The starting design was an antibody Fv directed at halocyanin from Halomarina oriensis, of which the sequence below may be a single domain.

Target: MVGTVVVRGAEGNAPSAPTVVRPETDHVVQMTPDSFVPETLTVEVGASVGWVNGTGIAHSVTASEGRIPDEAAYFASGGFENEDAARADWEGPREGDVTHDQPYTHTFETPGEYDYFCILHEESMRGTVRVTD

Starting design: VH: EVQLVQSGAELKKPGESLKISCKASGYISEFTIIVWVRQMPGEGLEWMGSILFGYEETRYSLSFEGRVTFSVDKSTTTAYLQWSSLKVSDSAIYYCARFDLLYEDEESLYPWGQGTLVTVSS VL: DIVMTQSPSSLSASVGDRVTITCRASQSIYNFLNWYQQKPGKAPKVLIYAASNLQSGIPSRFSGSGSGSHFTLTISSLQPEDFATYYCQEAIKVYSSTFGQGTKVEIK

Modelled complex:
Amino acid sequence: MVGTVVVRGAEGNAPSAPTVVRPETDHVVQMTPDSFVPETLTVEVGASVGWVNGTGIAHSVTASEGRIPDEAAYFASGGFENEDAARADWEGPREGDVTHDQPYTHTFETPGEYDYFCILHEESMRGTVRVTD
Amino acid sequence: EVQLVQSGAELKKPGESLKISCKASGYISEFTIIVWVRQMPGEGLEWMGSILFGYEETRYSLSFEGRVTFSVDKSTTTAYLQWSSLKVSDSAIYYCARFDLLYEDEESLYPWGQGTLVTVSS
Amino acid sequence: DIVMTQSPSSLSASVGDRVTITCRASQSIYNFLNWYQQKPGKAPKVLIYAASNLQSGIPSRFSGSGSGSHFTLTISSLQPEDFATYYCQEAIKVYSSTFGQGTKVEIK
């Protein structure tokens, strides 16, 4: 798969948007310079979700620990098992950075609400996945 | 090709409600954003707010929050701008415009509707 | 809140002139800036996106430059059909799009 992702309205057709890998998931969330779109996504149990960042701006997808269902698997771009590990990564190698050629994917198996955020833009860039059975 | 066709001019009285439409032709994705823009006579362009077509997420400018409502009808690919109670100061031309969060459509332009003239007078 | 300020608010020019319009953002918006042309009685039309990319179908006499908080639209050789009002627009915020106040280009 080869293509150029252009995020209009937020960044226009930025020339720094090289070939973006499209995820093969049931749903997609796009990352803009300051947002997850849609901000709230409702999916069915067992659905897969892909996060795509075509902006060239560093972003993570990081579950807010304590604000996901108790029995749910933690999720964070880079594959970290808790929020502290995800944050520590961001102070170091930033393996959790979602880049144009490395979308992040996760499959939601437990019903409930999952709040998440971008570590770098924690104050304003937040999202929610609602998983229904 | 994508075109936005807006409903016709309106002549209303203060206190009346109004709903104007913006019908999109051509392909509409779940990541299409419809932006509403006001232009007062002889004035510049003023962003009113936006609605994400597929998910119906809305954002309003502070000047318009609580004064207007955006909605969409996915079956007719139509966006709506609505007032519950018009004021004379709402007299203006209202545009809709399309913005796509692309990664599916590199040829998306920023098409605008032709505008809807709304005149509110007693 | 991002404030977009255009300069000048109006100008008079002759066919063939080089015209330069500037746009300042109150904070960095990287290259997320669009330029629009609006003629009387018509809807705006996009000219430039992402600060410097020419929209398909727009004549090459239009160009955009800049990044961060300072941007320029240039018309290298003004044509009769270019007499219009020009707007810049920040495009960094997905759902919120602030326009500059406009620059009216009139025939001298």
């Amino acid at each position: 798969m080869v293509g150029t992702v252009v995020v209009r309205g937020a960044e226009g057709n930025a020339p720094s948007a090289p070939t973006v890998v499209r995820p093969e998931t049931d749903h997609v969330v796009q990352m803009t310079p300051d947002s997850f779109v849609p901000e709230t996504l409702t999916v069915e149990v067992g659905a897969s979700v892909g996060w795509v960042n075509g902006t060239g701006i560093a972003h993570s997808v990081t579950a807010s620990e304590g604000r996901i269902p108790d029995e749910a698997a933690y999720f964070a771009s880079g594959g970290f098992e808790n929020e502290d590990a995800a944050r520590a990564d961001w102070e170091g190698p930033r393996e959790g950075d979602v880049t144009h050629d490395q979308p992040y994917t996760h499959t939601f198996e437990t019903p409930g609400e999952y709040d998440y955020f971008c570590i770098l833009h924690e104050e304003s860039m937040r999202g929610t996945v609602r998983v229904t059975d | 090709e994508v075109q936005l066709v807006q409903s016709g001019a309106e002549l209303k009285k203060p206190g009346e409600s109004l709903k104007i439409s913006c019908k999109a032709s051509g392909y509409i994705s779940e990541f299409t954003i419809i932006v509403w823009v006001r232009q007062m006579p002889g004035e510049g362009l003023e962003w009113m707010g936006s609605i994400l077509f597929g998910y119906e997420e809305t954002r309003y400018s502070l000047s318009f929050e609580g004064r207007v409502t955006f909605s969409v009808d996915k079956s007719t690919t139509t966006a709506y701008l609505q007032w519950s109670s018009l004021k004379v100061s709402d007299s203006a031309i209202y545009y809709c415009a399309r913005f796509d969060l692309l990664y599916e459509d590199e040829e998306s332009l920023y098409p605008w509707g032709q505008g809807t003239l709304v005149t509110v007078s007693s | 809140d991002i404030v977009m300020t255009q300069s000048p608010s109006s100008l008079s020019a002759s066919v063939g002139d080089r015209v330069t319009i500037t746009c300042r953002a109150s904070q960095s918006i990287y290259n997320f800036l669009n330029w629009y042309q609006q003629k009387p009685g018509k809807a705006p039309k996009v000219l430039i996106y992402a600060a410097s990319n020419l929209q398909s179908g727009i004549p090459s006499r239009f160009s955009g430059s800049g990044s961060g908080s300072h941007f320029t639209l240039t018309i290298s050789s003004l044509q009769p059909e270019d007499f219009a009002t020009y707007y810049c627009q920040e495009a960094i915020k997905v759902y919120s799009s602030t326009f500059g106040q406009g620059t009216k280009v009139e025939i001298k």

All structures and effects were computed by predicting and comparing complexes, not measured. Numbering runs sequentially along each chain, and binder residues carry the prefix VH or VL.

The Fv sat across several strands and adjoining loops. VH Phe31, VH Leu52, VH Leu101 and VL Tyr95 surrounded target Val37, while VH Tyr103 lay against a patch around target Gln30. Other VL residues covered target Pro33 and Ile57. Salt bridges joined VH Arg59 to target Glu39 and VL Lys93 to target Asp34.

## Step 1: VH 108 and VL 32

This step put tryptophan in place of VH Ser108, which grazed target Arg8, and valine in place of VL Phe32, which rested on target Pro33 and Ile57. The model said the pair left the interface about as strong, and the starting design remained the baseline. The pose shifted, and neither new residue made a steady contact, suggesting that the phenyl ring was dispensable here.

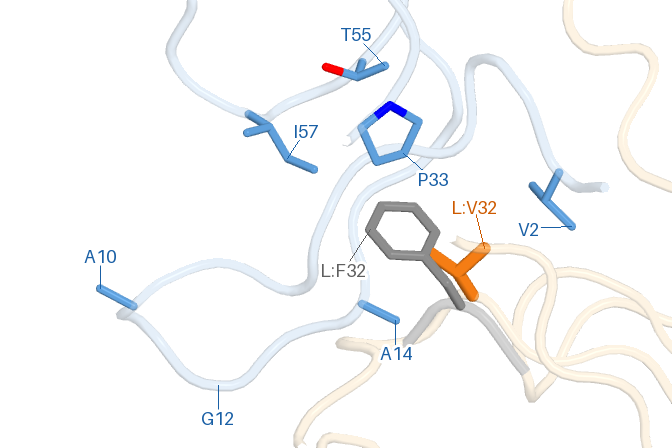
Valine (orange) in place of VL Phe32 (gray), with target residues in blue, including Pro33 and Ile57. These views use one predicted model apiece and draw its polar contacts as dashes; a bond that most other predictions lack is treated as absent in the text.

## Step 2: VH 52 and 104

Tyrosine went in place of VH Leu52, which touched target Val37 and Pro38, and lysine in place of VH Glu104, which had no steady contact. Predicted binding went down, and the pair was discarded. The tyrosine kept both contacts and hydrogen-bonded to target Gln30, while the lysine only brushed the target. Polar contacts formed elsewhere, but VH Phe31 left target Val37, so the shifted pose may have packed less well.

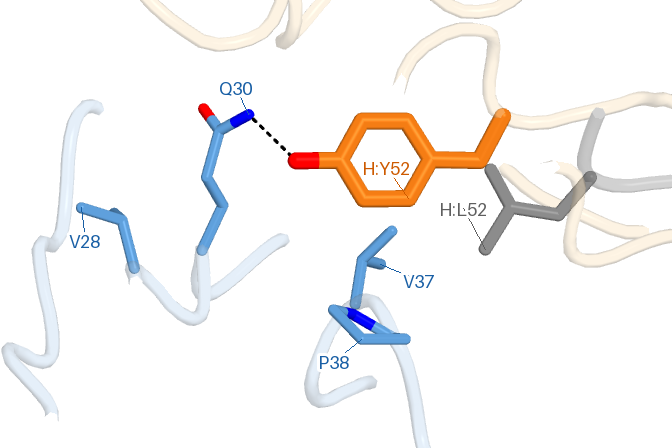
Tyrosine in place of VH Leu52, with target Gln30, Val37 and Pro38.

## Step 3: VH 55 and 101

Next came valine in place of VH Tyr55, which lay on target Pro38 and Leu41, and alanine in place of VH Leu101, which lay on target Thr32 and Val37. Versus the baseline, the variant was predicted to bind about equally well and was not kept. The smaller residues held only Pro38 and Val37, respectively, and the salt bridge to target Asp34 broke. New contacts, including a backbone hydrogen bond between VL Val94 and that aspartate, may have compensated.

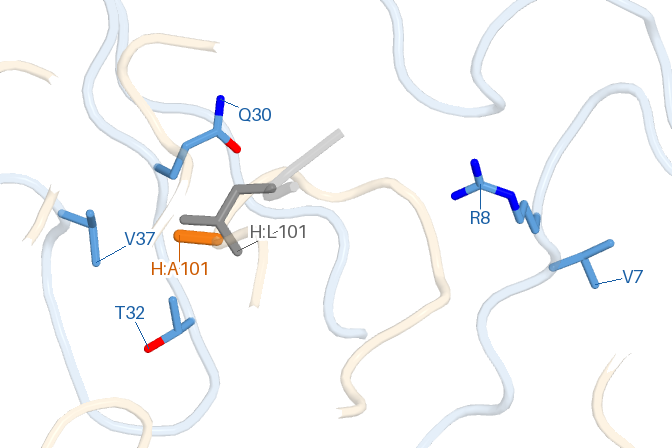
Alanine in place of VH Leu101, with target Thr32 and Val37.

## Step 4: VH 101 and VL 91

Tyrosine in place of VH Leu101, the contact for target Thr32 and Val37, was paired with asparagine in place of VL Ala91, which had no steady partner. The model indicated little change in strength, so the baseline stood. The tyrosine held only Thr32, the asparagine skimmed target Arg8, and the bridge to target Asp34 broke again, suggesting that it contributed little.

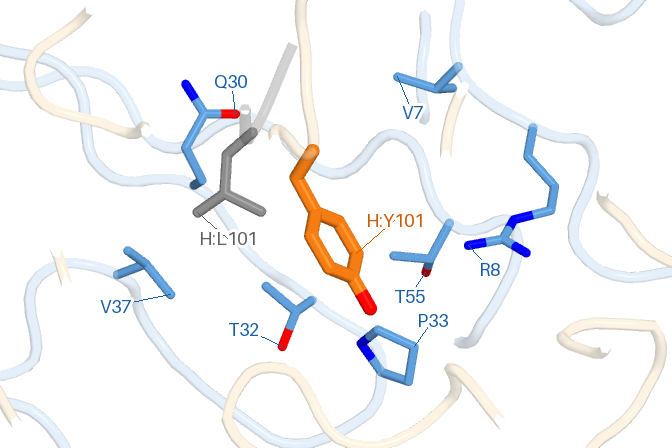
Tyrosine in place of VH Leu101, with target Gln30, Thr32 and Val37.

## Step 5: VH 57

Asparagine was put in place of VH Glu57, which touched target Pro38 and Glu39 and hydrogen-bonded to the backbone of Glu39 and Thr40. Computed binding fell, and the glutamate stayed. The shorter asparagine made no steady contact. The hydrogen bonds and packing probably outweighed any repulsion between the two glutamates.

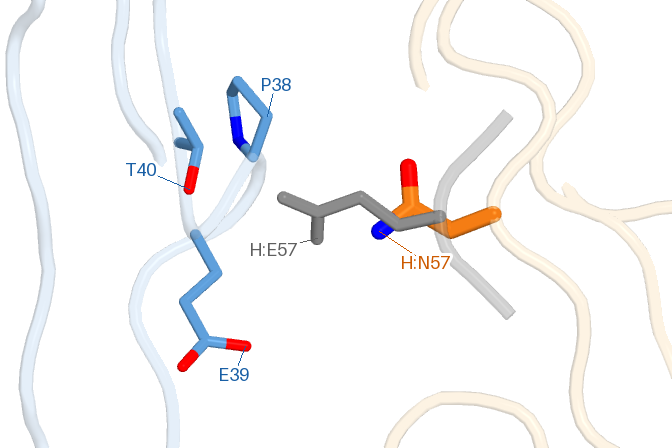
Asparagine in place of VH Glu57, with target Pro38, Glu39 and Thr40.

## Step 6: VH 59

This step tried asparagine in place of VH Arg59, the salt-bridge partner of target Glu39. Against the baseline, predicted binding was similar, and the mutation was set aside. The bridge vanished, while VL Tyr95 gained target Ser35. Salt bridges often yield little net energy, because pairing charges means partly stripping them of water.

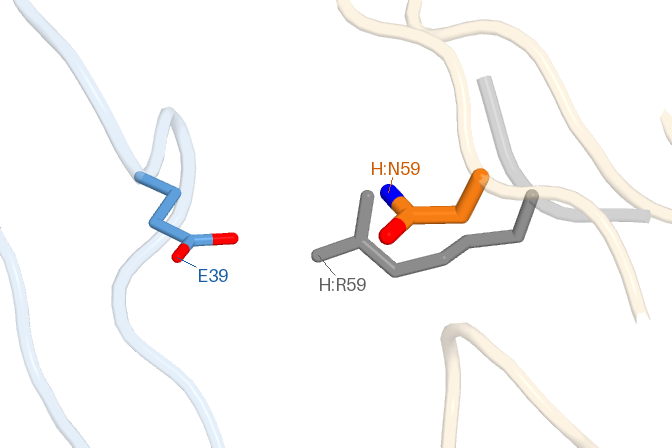
Asparagine in place of VH Arg59, with target Glu39.

## Step 7: VH 101 and VL 31

Methionine went in place of VH Leu101, on target Thr32 and Val37, and glutamine in place of VL Asn31, which lacked steady contacts. According to the model, the interface kept its strength, and the baseline was unchanged. Methionine preserved both contacts and added target Gln30, while the new glutamine found no partner. Position 101 appeared tolerant of size and shape.

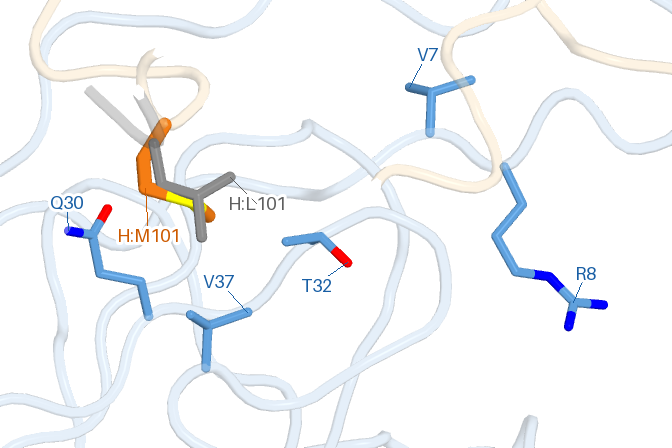
Methionine in place of VH Leu101, with target Gln30, Thr32 and Val37.

## Step 8: VH 31 and VL 97

Leucine in place of VH Phe31, which covered target Val28, Gln30 and Val37, accompanied valine in place of VL Ser97, which had no steady contact. Predicted binding stayed put, and neither was adopted. Leucine lost only Val37, and the new valine remained uninvolved. A smaller nonpolar residue apparently sufficed, so losing that contact was unlikely to explain step 2 by itself.

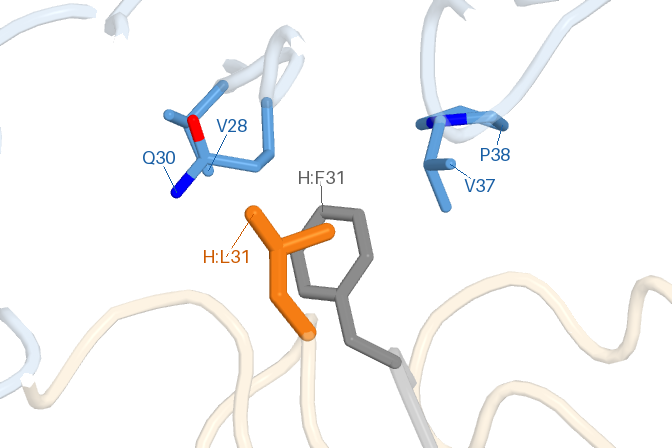
Leucine in place of VH Phe31, with target Val28, Gln30 and Val37.

## Step 9: VH 103

Proline was tried in place of VH Tyr103, which spanned target Arg22, Val28, Gln30 and Val52. Compared with the baseline, the variant was expected to bind about as well and was not retained. The pose moved, and proline made no steady contact. The contacts did not explain why this cost so little.

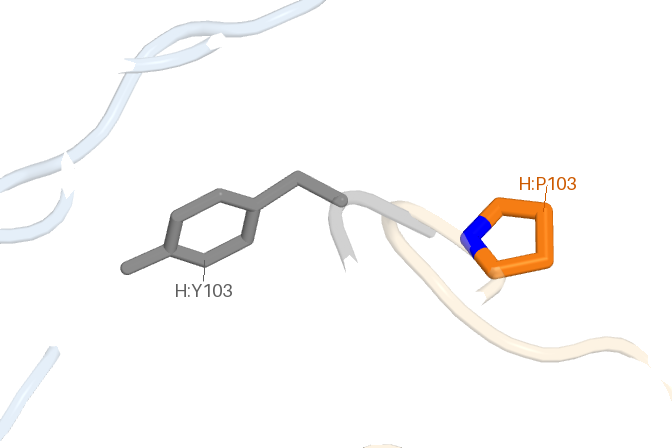
Proline in place of VH Tyr103, with the old binder laid onto the new pose.

## Step 10: VH 29

Phenylalanine went in place of VH Ser29, which had no steady contact with the target. The model said this strengthened the interface, and the variant became the baseline. Phenylalanine made no steady contact either, but the pose shifted. The effect may have been indirect, perhaps through the shape of CDR-H1.

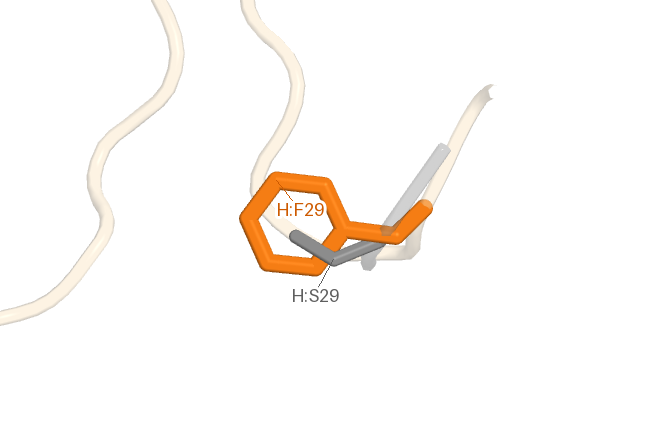
Phenylalanine in place of VH Ser29.

## Step 11: VL 30

Arginine was put in place of VL Tyr30, which leaned on target Ile57. Predicted binding dropped sharply, and the mutation was rejected. The complex could not be modelled reliably, so new contacts were unknown. A charged side chain may have been a poor substitute for a ring beside nonpolar isoleucine.

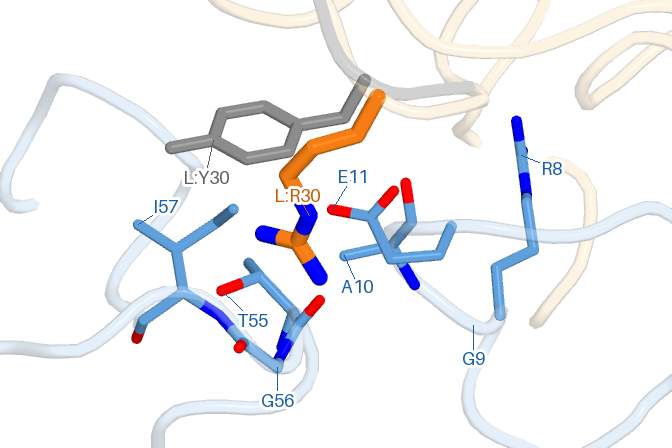
Arginine in place of VL Tyr30, laid onto the earlier pose, with target Arg8, Thr55 and Ile57.

## Step 12: VH 105 and VL 95

Glycine went in place of VH Asp105, which by now packed against target Arg8 and formed a salt bridge with it, and glutamate in place of VL Tyr95, which touched target Val37. Versus the baseline, the pair was predicted to bind far worse and was dropped. No dependable pose emerged. A lost bridge, a looser loop or a charge beside Val37 could each have been responsible.

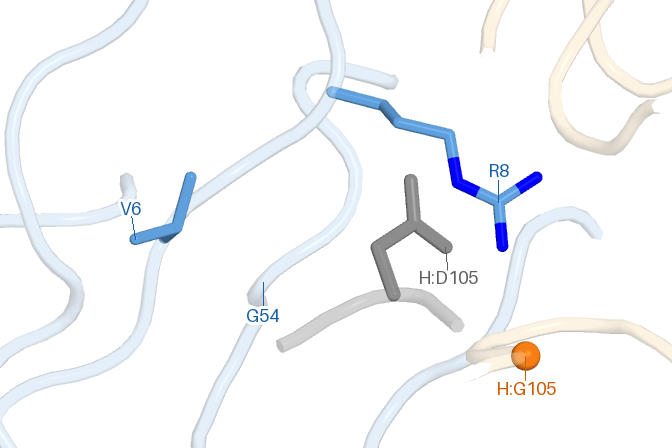
Glycine in place of VH Asp105, laid onto the earlier pose, with target Val6, Arg8 and Gly54.

## Step 13: VL 32 and 92

This step combined tyrosine in place of VL Phe32, on target Pro33 and Ile57, with phenylalanine in place of VL Ile92, also on Pro33. The model reported a stronger interface, and both entered the baseline. Both rings met Pro33, although the tyrosine lacked the Ile57 contact, and VH Tyr103 gained a backbone hydrogen bond to target Gln30. Aromatic faces pack well against proline, which may have helped, but neither mutation was tested alone.

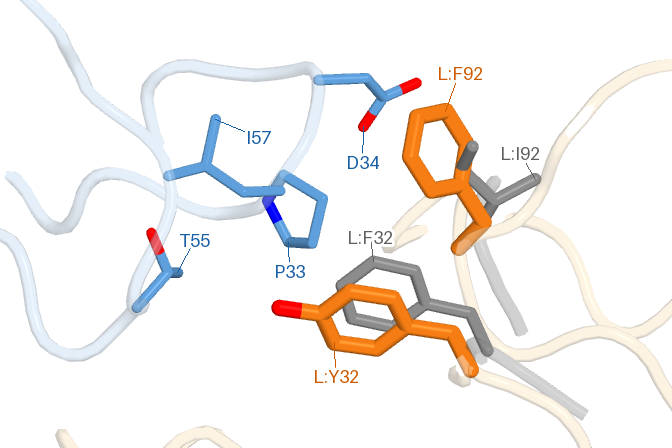
Tyrosine in place of VL Phe32 and phenylalanine in place of VL Ile92, with the old binder laid onto the new pose beside target Pro33 and Ile57.

## Step 14: VH 99

Leucine was tried in place of VH Phe99, which had no steady target contact. Computed binding held level, and the baseline stood. Leucine likewise found no partner. VL Tyr95 gained target Ser35 while VH Leu101 lost its packing against target Gln30, possibly an even trade.

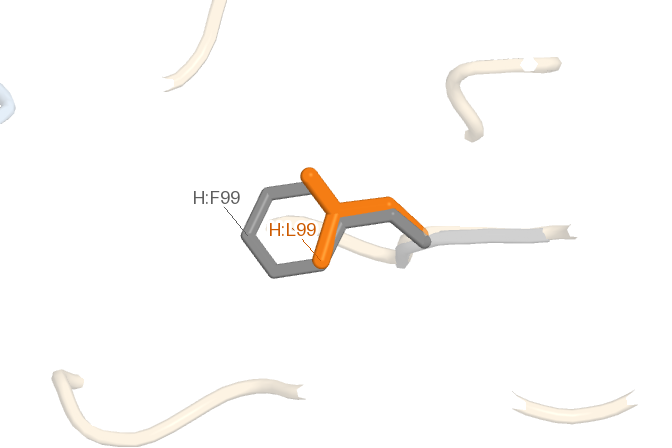
Leucine in place of VH Phe99, with the old binder laid onto the new pose.

## Step 15: VH 54 and 99

Histidine in place of VH Gly54 was combined with leucine in place of VH Phe99; neither original residue touched the target steadily. Relative to the baseline, the pair was predicted to bind better and was kept. Neither new residue made a steady contact. The trade of step 14 recurred, and VL Phe92 also reached target Ile57. Since leucine alone had been neutral, histidine probably contributed indirectly, by itself or together with leucine.

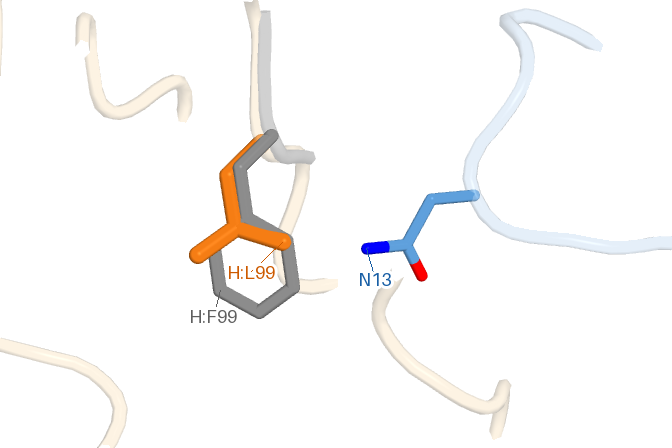
Leucine in place of VH Phe99, with target Asn13.

## The resulting design

The best design overall: VH: EVQLVQSGAELKKPGESLKISCKASGYIFEFTIIVWVRQMPGEGLEWMGSILFHYEETRYSLSFEGRVTFSVDKSTTTAYLQWSSLKVSDSAIYYCARLDLLYEDEESLYPWGQGTLVTVSS VL: DIVMTQSPSSLSASVGDRVTITCRASQSIYNYLNWYQQKPGKAPKVLIYAASNLQSGIPSRFSGSGSGSHFTLTISSLQPEDFATYYCQEAFKVYSSTFGQGTKVEIK

It carried VH Phe29, VH His54, VH Leu99, VL Tyr32 and VL Phe92. Its interface was modelled with confidence, and it was predicted to bind far better than the start.

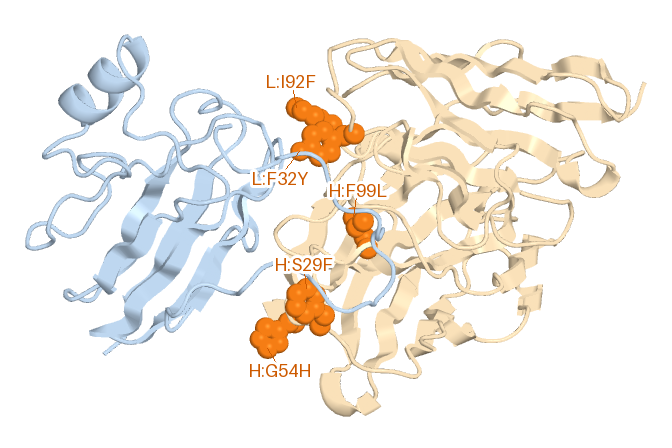
The final complex, with the target pale blue, the binder pale orange and the mutated side chains as orange spheres.

The predictions favored aromatic residues at VL 30, 32 and 92 over target Pro33 and Ile57, and glutamate at VH 57 to reach the backbone of target Glu39 and Thr40. Largely nonpolar side chains at VH 31, VH 52, VH 101 and VL 95 enclosed target Val37. VH 31, 55, 59, 101 and 103 tolerated substitution despite their contacts, whereas phenylalanine at VH 29, and histidine at VH 54 with leucine at VH 99, were favored without steadily touching the target.

The predictions argued against asparagine at VH 57 and against tyrosine at VH 52 paired with lysine at VH 104. They argued most strongly against arginine at VL 30 and against glutamate at VL 95 paired with glycine at VH 105, both of which put a charge where a tyrosine had covered nonpolar target surface.